Mutations in a nanobody directed at DoeX

The target was the transcriptional regulatory protein DoeX: MKLDRYDLKILEILSRDGRITKSKLAEAINLSVSPCWERVRRLEKAGVIEGYGARLNTDVLVKRTPVWVQIELKAHNAESFARFEALVHDTPEVTECVAVGGGVDYLVKFEATTIDTYQRLIDEWLVSDVGIERYFTYIVTKTVKRPSASISIDDLAT

The starting nanobody, numbered sequentially along its chain: QVQLAETGGGLVQPGGARTLSCAASESIDNFKAMGWYRQAPGKPRELVAEIARTDFAVYGDSLKGRFTISRDNAANTVNLQMNNLAPEDTALYYCNARVYIDGWRVDYWGQGTQVTVSS

Predicted structure:
Amino acid sequence: MKLDRYDLKILEILSRDGRITKSKLAEAINLSVSPCWERVRRLEKAGVIEGYGARLNTDVLVKRTPVWVQIELKAHNAESFARFEALVHDTPEVTECVAVGGGVDYLVKFEATTIDTYQRLIDEWLVSDVGIERYFTYIVTKTVKRPSASISIDDLAT
Amino acid sequence: QVQLAETGGGLVQPGGARTLSCAASESIDNFKAMGWYRQAPGKPRELVAEIARTDFAVYGDSLKGRFTISRDNAANTVNLQMNNLAPEDTALYYCNARVYIDGWRVDYWGQGTQVTVSS
């Protein structure tokens, strides 16, 4: 699908304000409402826009203790990685996991209600057949910046 | 200097049962996991069972539910109940204890106890 500069502006604005009205979106990109809305529908149908949702301040809704864990596996092959990643997918308390280079294999974020809950979960992982060779636990003391869904049109430009 | 002592090995008839016990020189609560491995002649050492400090247990694929691992904090032992033993279970059975020191996995091993299932 080829995106033009109007499509890119729509994506930039919606990434920051998914509740913007049709008329305000059209005004912001210098189109009339009908052609603006047709572009939005086309982007949704093509899967470029996956959906809309609220960002929640979970700190006021539930107390959680975020914990980052760096993990190194004993074996570095496709079977070993798939086994570990399946365990990650099956653990609801894990809210983020990335594979990394540079001496560790994964960074894993646990969001558990207590440190004791985290300790029980990691202990169960250590007896699982995933072959954890090394791990370090980093208890989050402060969240300095949260992920943003915002995109700049410059990031999207070719 | 962690020392692990296995007991309960010996000769057993096919279909028989045995309980192996592993005593540790320090509290079994000091380890992230303890368990049992076995090695038959000419084969690599394989996992039989291991149990986390939380009592969460994992078993080797070949055991078909015949074995049960448990912790006995009062006796300071980790025990392996083996049922319906067959000649293929003949092996040297090792106790293992696992900790993480400076993030690194460290395993301690016992000397092993022989289980022989005679025909």

All structures and binding effects described here were computed, not measured.

1. The Y100R variant, altered in the binder's CDR3, was predicted to bind less tightly than the running best, at this point the starting design. Y100 had rested against target L126 and Y135 and hydrogen-bonded to the backbone of target I132. The variant could not be placed reliably, but a flexible, charged chain was presumably a poor substitute for a ring on this largely nonpolar patch.

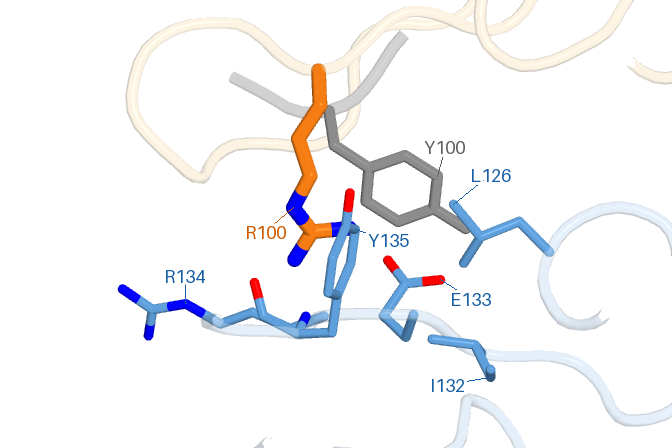
Y100R overlaid on the earlier pose near target L126, I132 and Y135, with the old side chain gray, the new one orange and target residues blue. Dashes in these pictures mark polar contacts in a single prediction; the text counts only contacts that most of the models share.

2. Relative to the running best, Y100L made the predicted interaction weaker. Again no dependable pose emerged. Leucine kept nonpolar character but lacked the ring and hydroxyl, suggesting that hydrophobicity alone could not replace tyrosine's fit against target L126 and Y135 and its bond to I132.

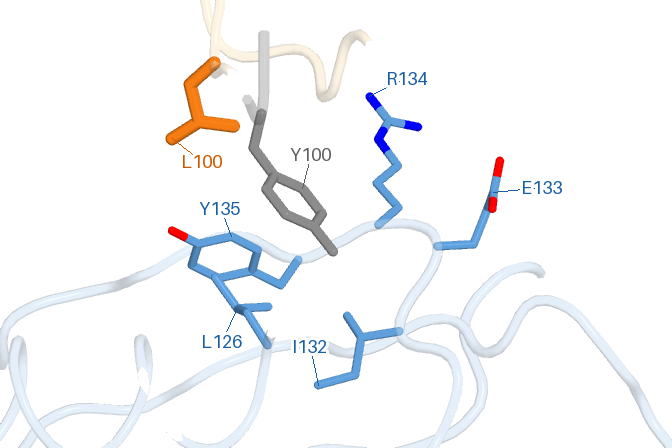
Y100L overlaid on the earlier pose near target L126, I132 and Y135.

3. Calculations indicated that R98F, in CDR3, favored complex formation. Arginine had hydrogen-bonded to the backbone of target L126, whereas phenylalanine lay against both L126 and V127 of that helix. Covering these nonpolar side chains apparently outweighed the lost bond and a loosened contact between binder A52 and target V127. R98F was carried forward.

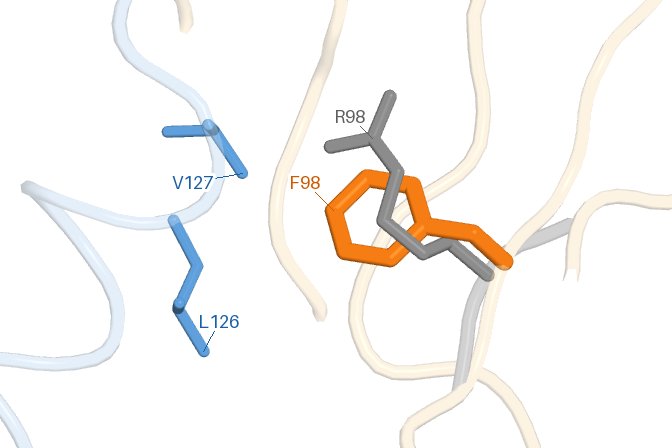
R98F beside target L126 and V127.

4. W104R, in CDR3, was predicted to cause a large loss in affinity. Tryptophan had lain across E133 and R134 on a target strand. The variant's placement was uncertain, though a positive charge introduced beside target R134 may have been repelled.

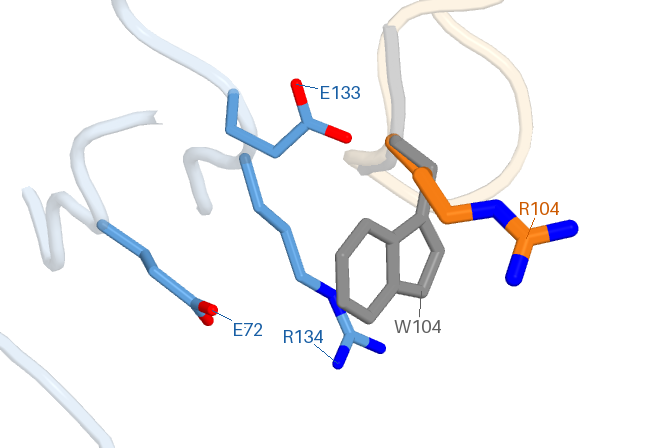
W104R overlaid on the earlier pose near target E72, E133 and R134.

5. With F98L, the binder's computed affinity fell sharply, and the complex could not be modelled with confidence. Leucine, although nonpolar, was shorter than either phenylalanine or the original arginine. It may have reached too little of target L126 and V127 to supply either the ring's packing or the arginine's hydrogen bond.

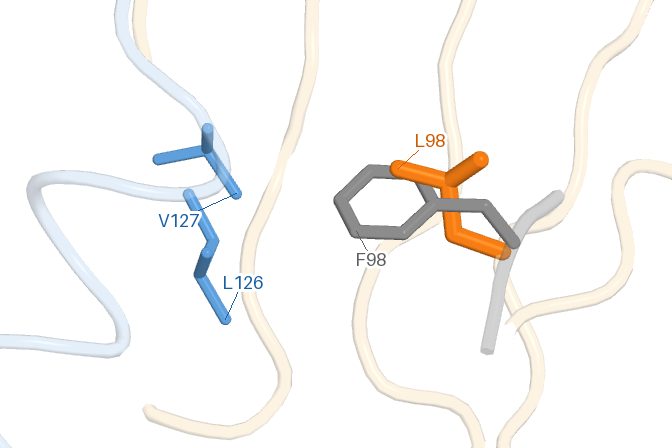
F98L overlaid on the earlier pose near target L126 and V127.

6. Checked in silico, R105K in CDR3 made no real difference. Lysine, like arginine, leaned against target E133 and kept the main-chain hydrogen bond to it. One long, basic side chain seemed to serve as well as the other, and R105 was retained.

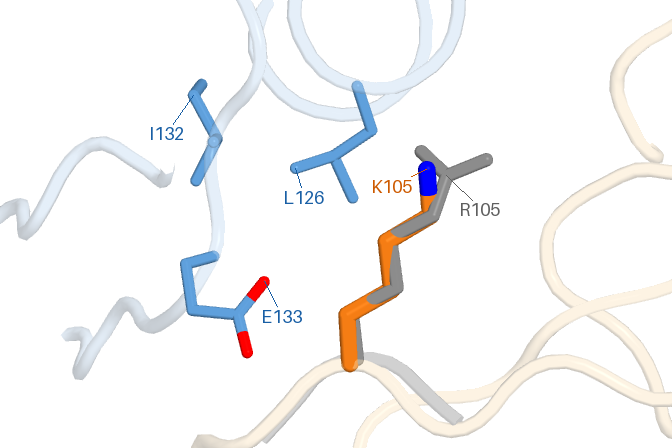
R105K beside target L126, I132 and E133.

7. The A33Q variant, altered in CDR1, was predicted to bind far less tightly than the running best. Alanine had only grazed target V127. No reliable pose showed what glutamine did, but a larger side chain may have found too little room beside the target helix.

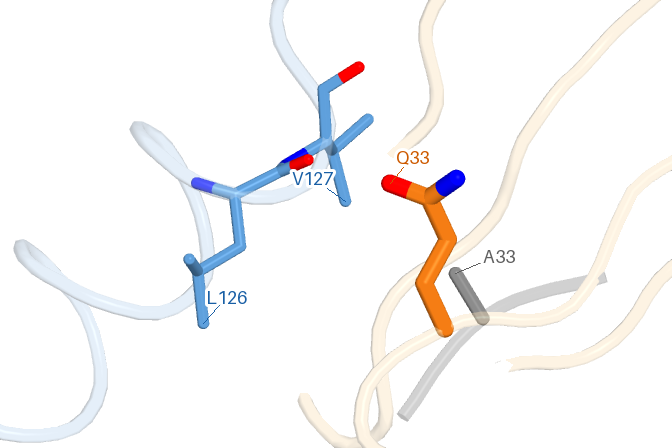
A33Q near target L126 and V127.

8. Relative to the running best, E50Q in CDR2 made the predicted interaction stronger. Glutamate had pressed against target V127, while glutamine only brushed it, so closer packing did not explain the gain. Removing a negative charge next to a nonpolar residue, on a helix that also bore acidic D123 and E124, plausibly eased association. E50Q joined R98F in the running best.

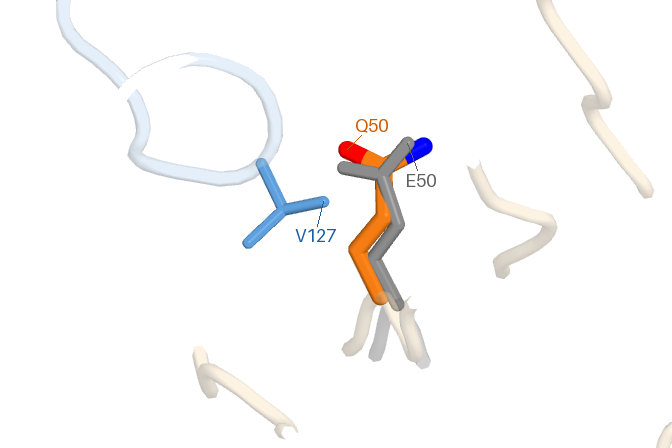
E50Q beside target V127.

9. Calculations indicated that R105I disfavored complex formation. Isoleucine kept the main-chain bond to target E133 and touched L126, E133 and Y135, but lost a hydrogen bond that arginine made to the L126 backbone in this design. Elsewhere, binder A52 met target V127, binder R53 formed a salt bridge with target D123, and binder Y100 bonded to the target's Y135 backbone. However, binder F98 came away from L126 and V127, and Y100 from L126. The branched side chain apparently disturbed aromatic packing that was worth more than the new contacts.

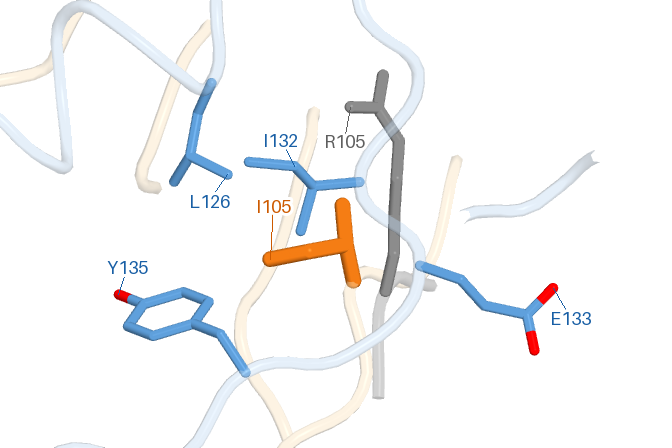
R105I beside target L126, I132, E133 and Y135.

10. R105K, now tried alongside E50Q, probably brought no real change in predicted affinity. Lysine preserved both the packing and the main-chain bond with target E133. The hydrogen bond to the target's L126 backbone disappeared, as did binder F98's contact with target V127, suggesting that neither was decisive here. R105 stayed.

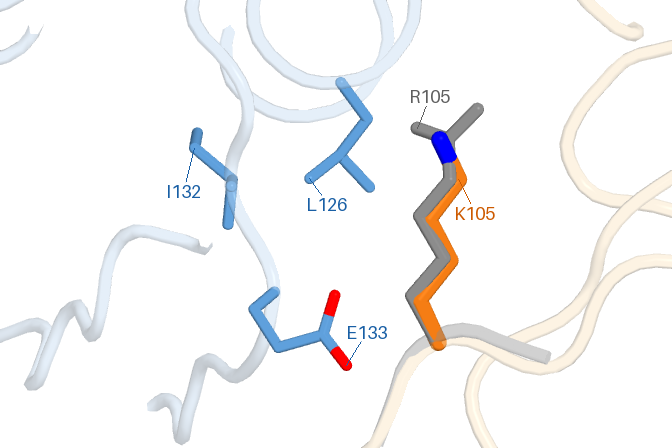
R105K beside target L126, I132 and E133.

11. With A52N in CDR2, the binder's computed affinity rose. Alanine had skimmed only target V127, while asparagine extended that light contact to D123 and E124. A small, neutral, polar side chain may have suited this acidic stretch of helix, although such faint contacts did not fully explain the gain. A52N was carried forward with R98F and E50Q.

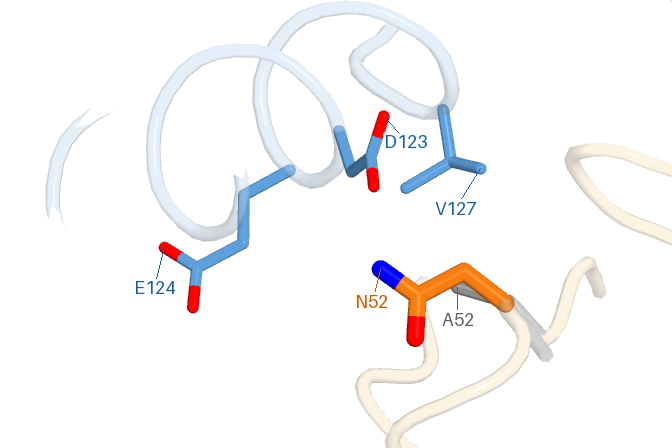
A52N beside target D123, E124 and V127.

12. Checked in silico, W104Q came out about level with the running best. Glutamine gave up tryptophan's contact with target R134, but stayed against E133 and added a hydrogen bond to it. The ring thus seemed replaceable, and arginine's earlier loss more likely reflected its charge or shape. W104 was retained.

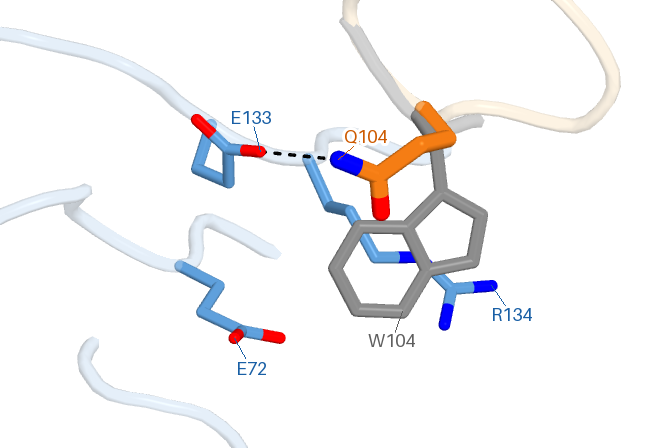
W104Q beside target E72, E133 and R134.

13. The G103L variant, altered in CDR3, was predicted to bind far less tightly than the running best. Glycine had formed a main-chain hydrogen bond with Y135 of the target strand. The variant gave no trustworthy pose, but adding a side chain may have crowded that close approach or restricted the loop's conformation.

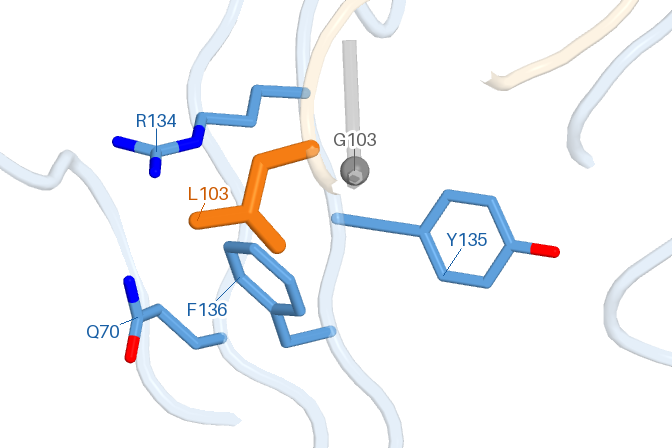
G103L overlaid on the earlier pose near target R134, Y135 and F136.

14. Relative to the running best, Y100R, tried again in this later background, made the predicted interaction much weaker. The binder took up a different pose, in which arginine had no lasting contact with the target. Tyrosine's contacts with target L126, I132 and Y135 therefore appeared to help fix the binder's orientation.

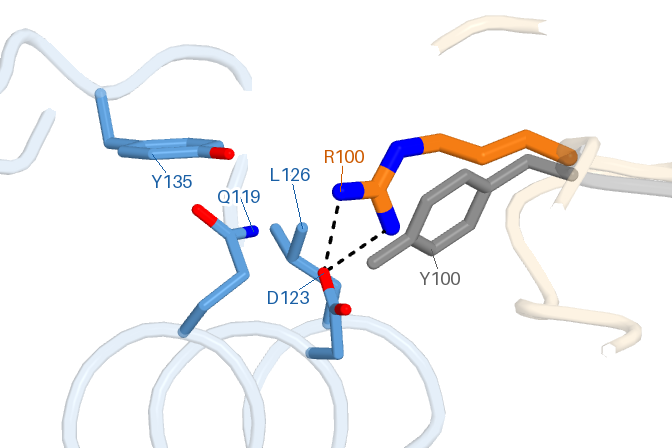
Y100R near target Q119, D123, L126 and Y135, with the old binder overlaid on the new pose.

15. Calculations indicated that G103P strongly disfavored complex formation. The pose was unresolved, so the cause could only be inferred. Proline's ring restricts the backbone and removes its amide hydrogen, either of which could have upset pairing with target Y135. Together with G103L, this pointed to a need for glycine's small size and flexibility.

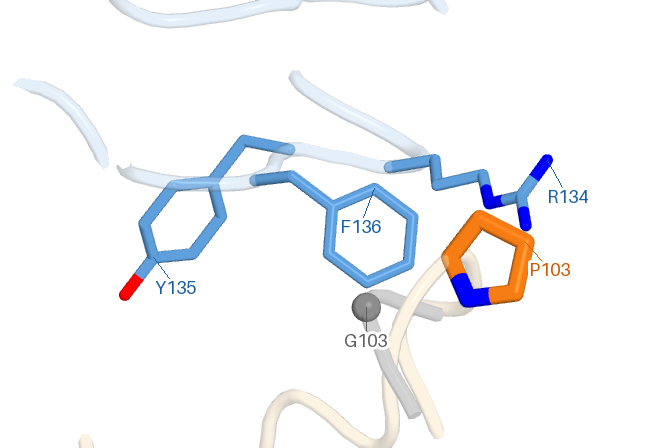
G103P overlaid on the earlier pose near target R134, Y135 and F136.

16. A33Y was predicted to bring a large loss in affinity. Where alanine had scarcely reached target V127, tyrosine pressed against D123 and V127 and hydrogen-bonded to D123, but the pose shifted. As with glutamine, bulk seemed to be the difficulty: the new contacts probably came at the expense of the wider fit.

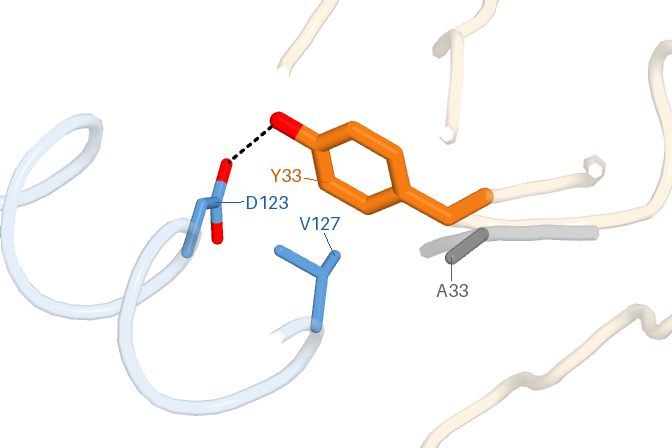
A33Y beside target D123 and V127.

17. With D29S in CDR1, the binder's computed affinity held steady. Neither aspartate nor serine made persistent contact with the target, so removing this charge presumably mattered little. D29 was retained.

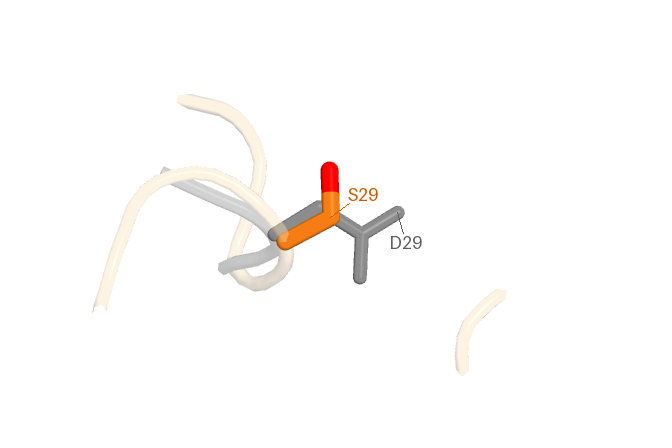
D29S, with no target residue close enough to be drawn.

The best design overall combined E50Q, A52N and R98F: QVQLAETGGGLVQPGGARTLSCAASESIDNFKAMGWYRQAPGKPRELVAQINRTDFAVYGDSLKGRFTISRDNAANTVNLQMNNLAPEDTALYYCNAFVYIDGWRVDYWGQGTQVTVSS

It was predicted to bind far better than the starting design, with moderate confidence in the modelled interface.

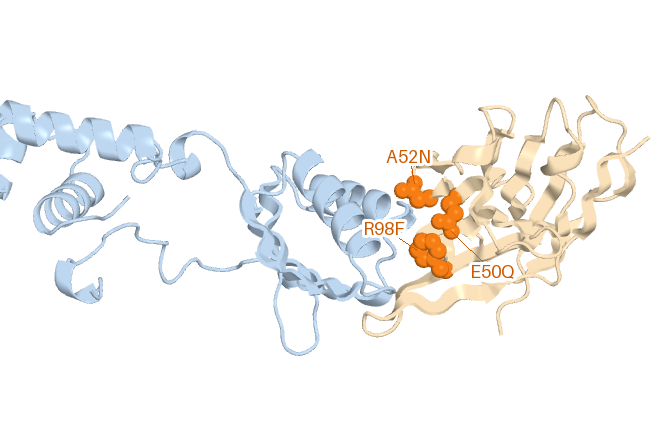
The final complex, with the target pale blue, the binder pale orange and the side chains that differ from the start as orange spheres.

The predictions favored a binder that covered the target's helical L126 and V127 while pairing its own backbone with the strand at E133 and Y135. Aromatic side chains served best at binder positions 98 and 100, with F98 over L126 and V127, and Y100 against L126 and Y135 and bonded to the I132 backbone. Binder F56 and V58 added cover at V127, and K32 formed a salt bridge with target D123, though these were never varied. Along the strand, the calculations favored glycine at binder position 103, tryptophan or glutamine at 104, and a long, basic residue at 105. Facing the partly acidic helix, they favored neutral amides at 50 and 52 and a small alanine at 33. They argued against bulk at 33, leucine or proline at 103, leucine at 98 or 100, arginine at 100 or 104, and isoleucine at 105, and against gaining new contacts at the cost of the aromatic packing or the overall pose.